Engineer: Our nanobody covers a helical surface of cingulin, where tyrosines lie among charged and polar side chains.

The target sequence is: MALIDIIEKQLADTQRKISDLDDAYHHSCCQFEEKLDDLSVRKNKIINMLQETYDAVEYDLRYSNDSSDMMTLNRILDSYHDDLEQAYHKEYYALSAQEEEYRANYIRQRSEHELTFEELQREKKRELMK

The starting binder is: QVQLVESGGGLVQPGGSLRLSCAASGFDFDDYDMNWVRQPPGKGLEWVSAIDYSSGNTYYADSVEGRFTIIRDNDKKMVYLQMTSLKTEDTAVYYCARVKSPLSGGFIISLDREGQGTQVTVSS

In silico complex, binder last:
Amino acid sequence: MALIDIIEKQLADTQRKISDLDDAYHHSCCQFEEKLDDLSVRKNKIINMLQETYDAVEYDLRYSNDSSDMMTLNRILDSYHDDLEQAYHKEYYALSAQEEEYRANYIRQRSEHELTFEELQREKKRELMK
Amino acid sequence: QVQLVESGGGLVQPGGSLRLSCAASGFDFDDYDMNWVRQPPGKGLEWVSAIDYSSGNTYYADSVEGRFTIIRDNDKKMVYLQMTSLKTEDTAVYYCARVKSPLSGGFIISLDREGQGTQVTVSS
Repeated sequence: MALIDIIEKQLADTQRKISDLDDAYHHSCCQFEEKLDDLSVRKNKIINMLQETYDAVEYDLRYSNDSSDMMTLNRILDSYHDDLEQAYHKEYYALSAQEEEYRANYIRQRSEHELTFEELQREKKRELMK
Repeated sequence: QVQLVESGGGLVQPGGSLRLSCAASGFDFDDYDMNWVRQPPGKGLEWVSAIDYSSGNTYYADSVEGRFTIIRDNDKKMVYLQMTSLKTEDTAVYYCARVKSPLSGGFIISLDREGQGTQVTVSS
């Protein structure tokens, strides 16, 4: 195999590696968006369950002469809502850090392959000038 | 020009305490959630703590909850991380970061860190 043919194969291989990185990063971005959507859907489902619980207990208690049960219910549901908001924000920030880590690794690896591609192009130019 | 300048790191024994500082400039600090993230030796980036710009609510990774406290001072445009009961696994470069708001109709989450970080080493 001629030296030019070897260099051309190496250029093609490097371009394929860059294309594979780009495709993987696009897929990773879509997955993080899906995780964020899922997080929001799950939070909203729990909020709806808390509302349904309140409505059901309030209905059962409307014939009661003791208001302390409603105060206790409200305290419990407020605590669950606070816990839900804490868990949501913790996961949101953790996902953001994971996405940043993936992006930083992608940029680094892509830059390494771009440098390899540029060096191979310079080597090809030198060989063709012979 | 956006800048986040971390300081306050150092060498400390297990059980010790440190207070990290982050000086922010070049952006509207009062409109961003501020975060601490860290990178242990030879490992990836790990989220540590956040403080909400609007409510001031604070959030912590499970590994640091009860030991670390995040504080913001909007007047001085400063973020602090008060660390206590330090462990060898807390050894890392610590970075201050702001969270970029996604554009309408598209949602991309990215922590925006601009500083060099500050080294915390916990060793006997």

How do they meet?

Analyst: These structures and binding effects are computed estimates, untested by experiment. Numbering runs sequentially along each chain, without an antibody scheme. Binder D33, N35, W47, A50, Y59 and V99 surround target Y93. Binder D62 and E65 form salt bridges with target K90, while binder I109 and L111 rest farther along the helix.

Engineer: What does A50D do?

Analyst: This mutant is predicted to bind far more weakly. Binder A50 sits against target Y93, and aspartate yields no reliable pose. Burying a larger, charged group beside that ring is probably costly. The starting design remains the template, our best so far.

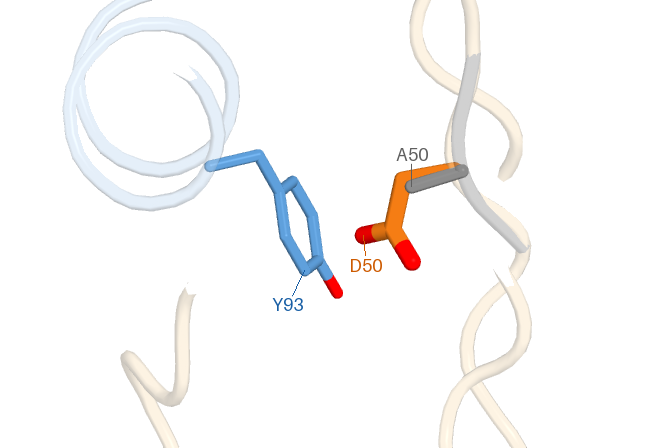
A50D is overlaid on the template's pose beside target Y93, with the old side chain gray, the new one orange and target residues blue. These views use one predicted model apiece and draw its polar contacts as dashes; the text counts only contacts that most of the models share.

Engineer: And L111N?

Analyst: Predicted binding is about the same, so the template stays. Binder L111 lies against target S96, A97 and E100, whereas asparagine only grazes target R103. The leucine's packing seems dispensable.

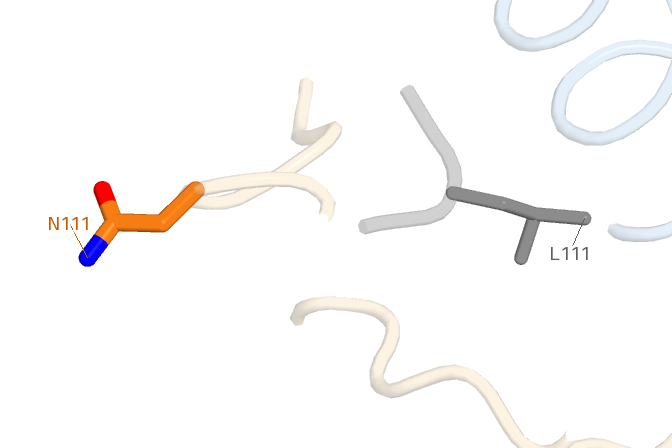
L111N is shown with the old binder overlaid on the new pose and no target residue near enough to draw.

Engineer: What about Y59D+I108V?

Analyst: The pair is predicted to bind much more weakly, with no dependable pose. Binder Y59 spans target Q86, H89 and Y93, while binder I108 just brushes target E33. Losing the aromatic ring is the likelier cause, but neither edit is isolated.

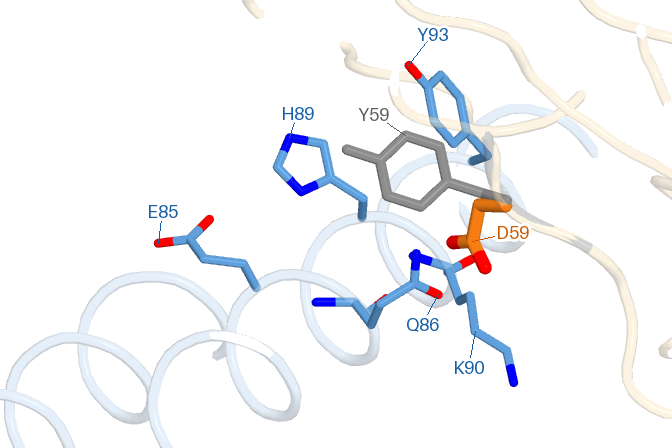
Y59D is placed on the template's pose near target E85, Q86, H89, K90 and Y93.

Engineer: How does A50I+Y59Q fare?

Analyst: It too is predicted to bind far more weakly and cannot be placed with confidence. Both original binder residues touch target Y93. Isoleucine may crowd that ring, and glutamine may cover it poorly, though this mutant cannot separate the effects.

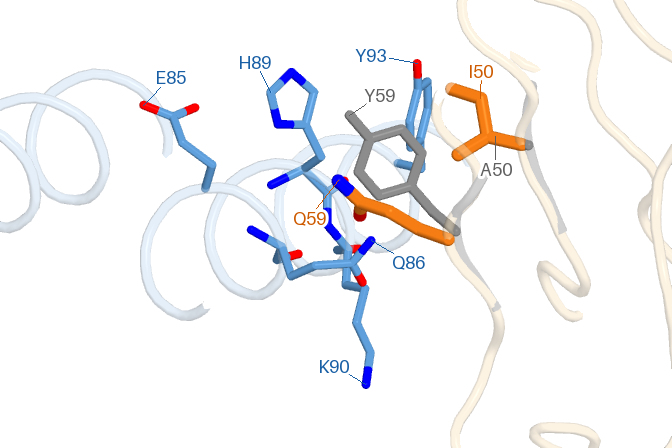
A50I+Y59Q is overlaid on the template's pose by target Q86, H89, K90 and Y93.

Engineer: What happens with S110D?

Analyst: Weaker binding is predicted, and the pose is uncertain. Binder S110 lightly touches target E100 and R103. Aspartate might be repelled by that glutamate despite the nearby arginine. The template is still the starting design.

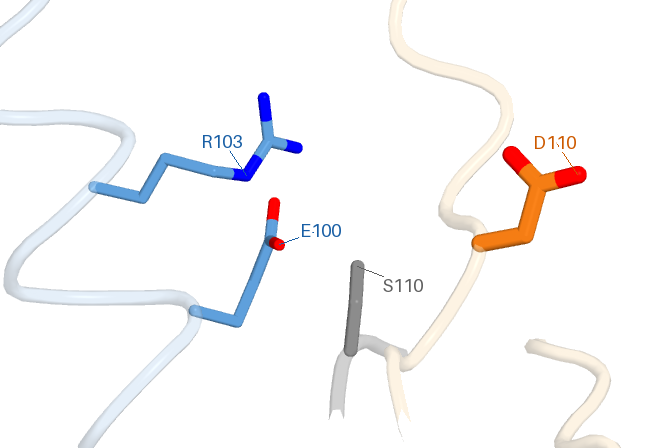
S110D is placed on the template's pose beside target E100 and R103.

Engineer: And F107G?

Analyst: This one is predicted to bind more tightly and becomes the template. Binder F107 only skims target Y92, and glycine makes no lasting contact, so the contacts don't explain the gain. Less bulk or a more flexible backbone may help the binder's long CDR3 loop settle.

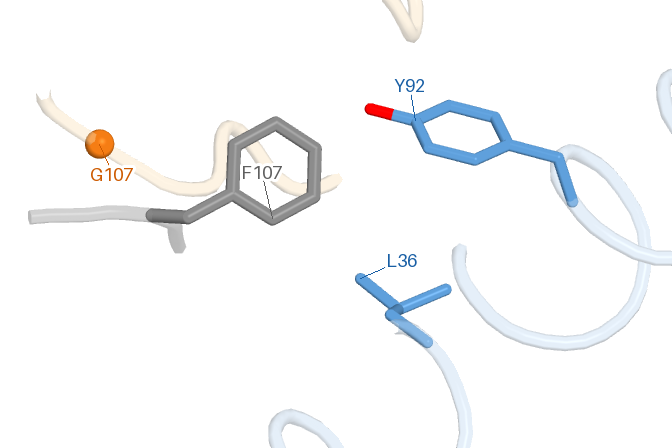
F107G is shown with target L36 and Y92.

Engineer: What does L103E do?

Analyst: It is predicted to bind more tightly, and the edit is carried forward. Binder L103 has no stable partner on the target, whereas glutamate hydrogen-bonds to target H89. That bond plausibly outweighs the cost of approaching target E85, which is also negative.

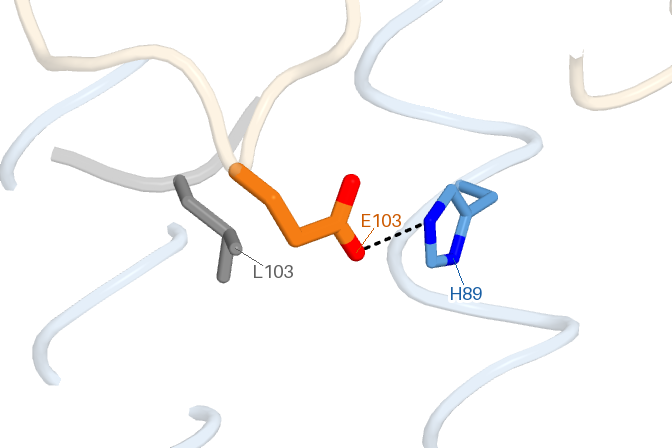
L103E is shown beside target H89.

Engineer: What about Y59Q alone?

Analyst: The mutant is predicted to bind far more weakly. Glutamine still meets target Q86 and H89 but no longer reaches Y93. Binder T58 loses its backbone hydrogen bond to target Q86, and binder E65 its salt bridge to target K90. New hydrogen bonds join binder D52 to target Y93 and the binder's Y60 backbone to target K90, and binder I108 meets target L36. These apparently cannot compensate, so tyrosine stays.

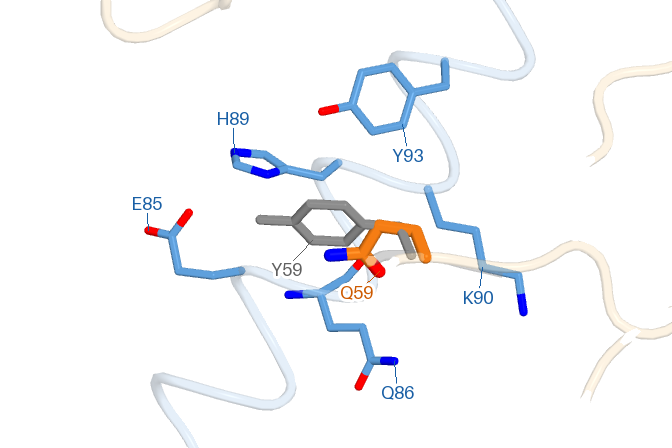
Y59Q is shown among target E85, Q86, H89, K90 and Y93.

Engineer: And A50L?

Analyst: Predicted binding is much weaker, with no trustworthy pose. Leucine is nonpolar like the alanine lying against target Y93, yet it fares poorly, as do the aspartate and isoleucine mutants. Lack of room would explain them all.

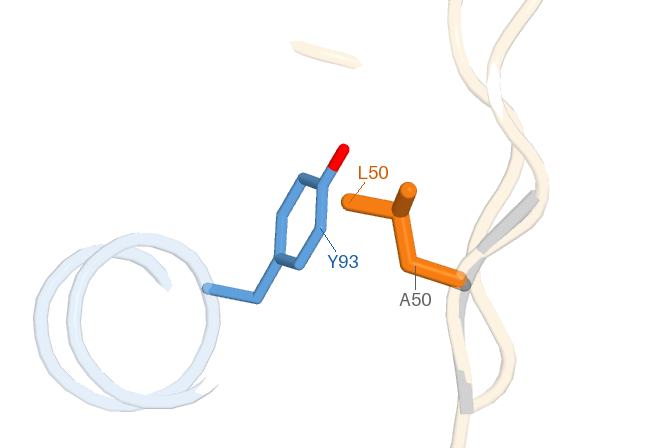
A50L is overlaid on the template's pose beside target Y93.

Engineer: How about G107W+I109Y?

Analyst: That combination is predicted to bind far more weakly, and its placement is unresolved. In the template, binder G107 grazes target L36 and binder I109 leans on target Y92. Large rings may overfill this space, though either edit could be responsible.

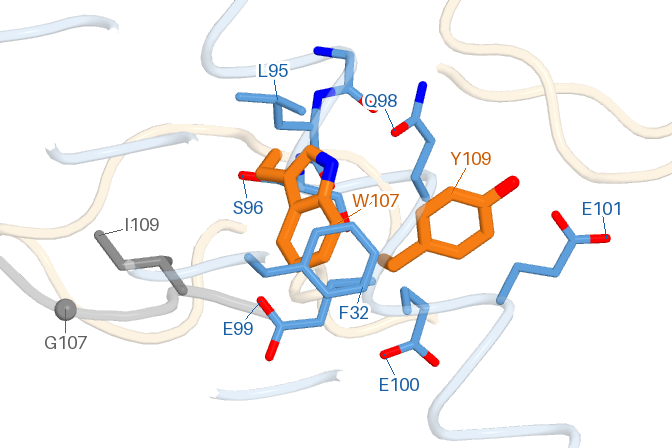
G107W+I109Y is placed on the template's pose near target residues including F32, S96, E99 and E100.

Engineer: What does S101I do?

Analyst: It is predicted to bind more weakly, so serine stays. Binder S101 has only a glancing contact with target Y92, and isoleucine has no steady one. Nearby, binder K100 loses its backbone hydrogen bond to target Y92, and binder P102 loses its packing against target Y88 and H89. The branched side chain may shift the loop.

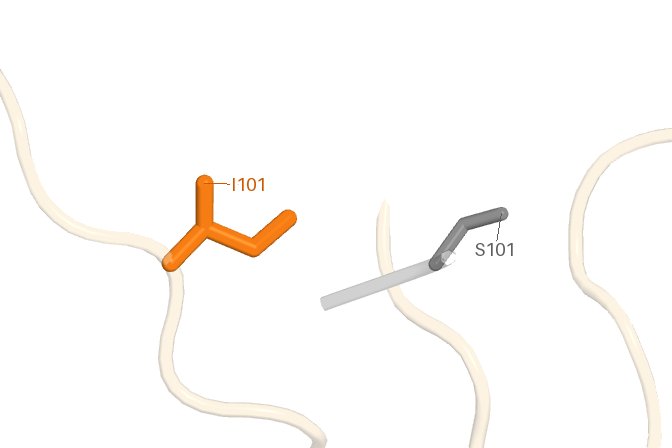
S101I is shown with the old binder overlaid on the new pose and no target residue within drawing range.

Engineer: And N57Y?

Analyst: Predicted binding is essentially unchanged, and the template stands. Neither side chain engages the target consistently, suggesting that binder position 57 lies outside the working interface.

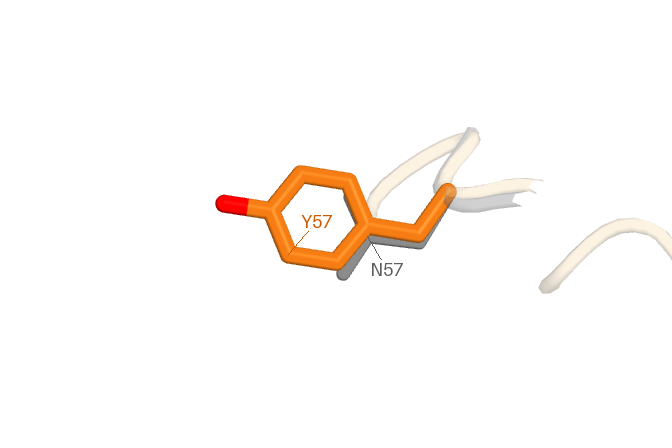
N57Y is shown with no target residue close enough to draw.

Engineer: What about D52S+R113P?

Analyst: This pair is predicted to bind more tightly, and both edits join the template. Binder position 52 has no steady contact before or after, and proline gives up the arginine's faint touch on target E100 and A104. Elsewhere, the binder's G107 backbone gains hydrogen bonds to target Y92 and S96. Binder I109 trades target Y92 for A97, and binder L111 leaves target S96 and A97. The loop seems to reseat, but neither edit can be credited alone.

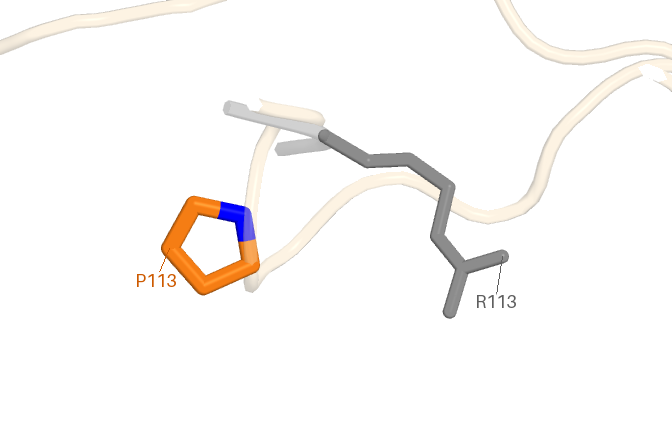
R113P is shown with the old binder overlaid on the new pose and no target residue near enough to draw.

Engineer: How does Y59H+P102Y fare?

Analyst: It is predicted to bind much more weakly, without a credible pose. In the template, binder Y59 covers target Q86, H89, K90 and Y93, and binder P102 nestles against target Y88, H89 and Y92. Histidine offers a smaller ring, while tyrosine replaces a compact, rigid residue. Either could spoil the fit.

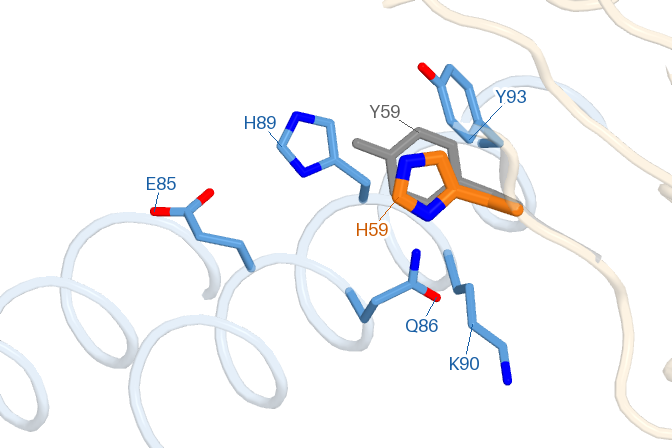
Y59H is overlaid on the template's pose near target E85, Q86, H89, K90 and Y93.

Engineer: And E103K+I108S?

Analyst: Far weaker binding is predicted, so neither edit is kept. Lysine loses the hydrogen bond to target H89 and forms no steady pairing with target E85, despite their opposite charges. Binder I108 lies against target F32, E99 and E100, whereas serine merely brushes target F32 and S96. Binder Y59 also loses target K90. Fresh packing of binder N35 and I109 against target Y93, and binder L111 against target E100, seems insufficient. Each edit's share is unknown.

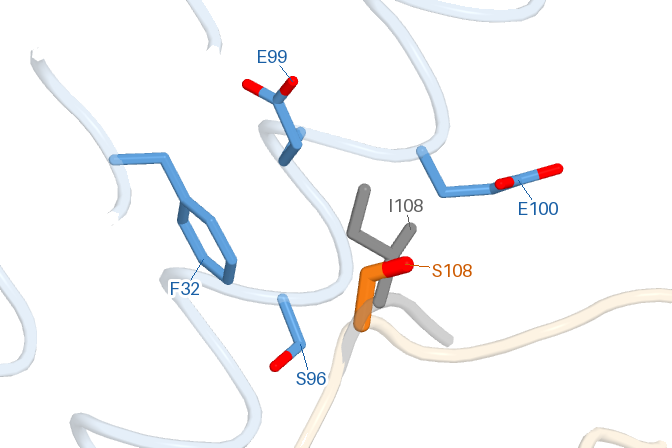
I108S is shown with target F32, S96, E99 and E100.

Engineer: Which design comes out best overall?

Analyst: The one carrying D52S+L103E+F107G+R113P. It is predicted to bind far more tightly than the start, with a confidently modeled interface.

Its sequence is: QVQLVESGGGLVQPGGSLRLSCAASGFDFDDYDMNWVRQPPGKGLEWVSAISYSSGNTYYADSVEGRFTIIRDNDKKMVYLQMTSLKTEDTAVYYCARVKSPESGGGIISLDPEGQGTQVTVSS

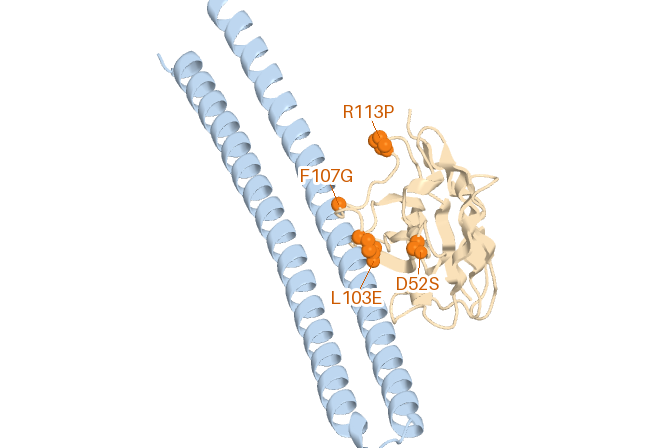
The whole final complex shows the target in pale blue and the binder in pale orange, with side chains that differ from the start as orange spheres.

Engineer: So what does this target want from a binder?

Analyst: The predictions favor a snug enclosure for target Y93, with a small alanine at binder position 50 and a broad tyrosine at 59. Binder D33, W47 and V99 complete it, and binder D62 and E65 pair with target K90, though no edit tests those residues.

In the binder's long loop, they favor serine at 101, a hydrogen-bonding glutamate at 103 and glycine at 107. Evidence from paired edits also supports compact P102, nonpolar I108 and I109, and S52 together with P113. Binder positions 57 and 111 appear more tolerant. The predictions argue against enlarging position 50, replacing Y59, putting aspartate at 110, or adding large rings at 107 and 109 together.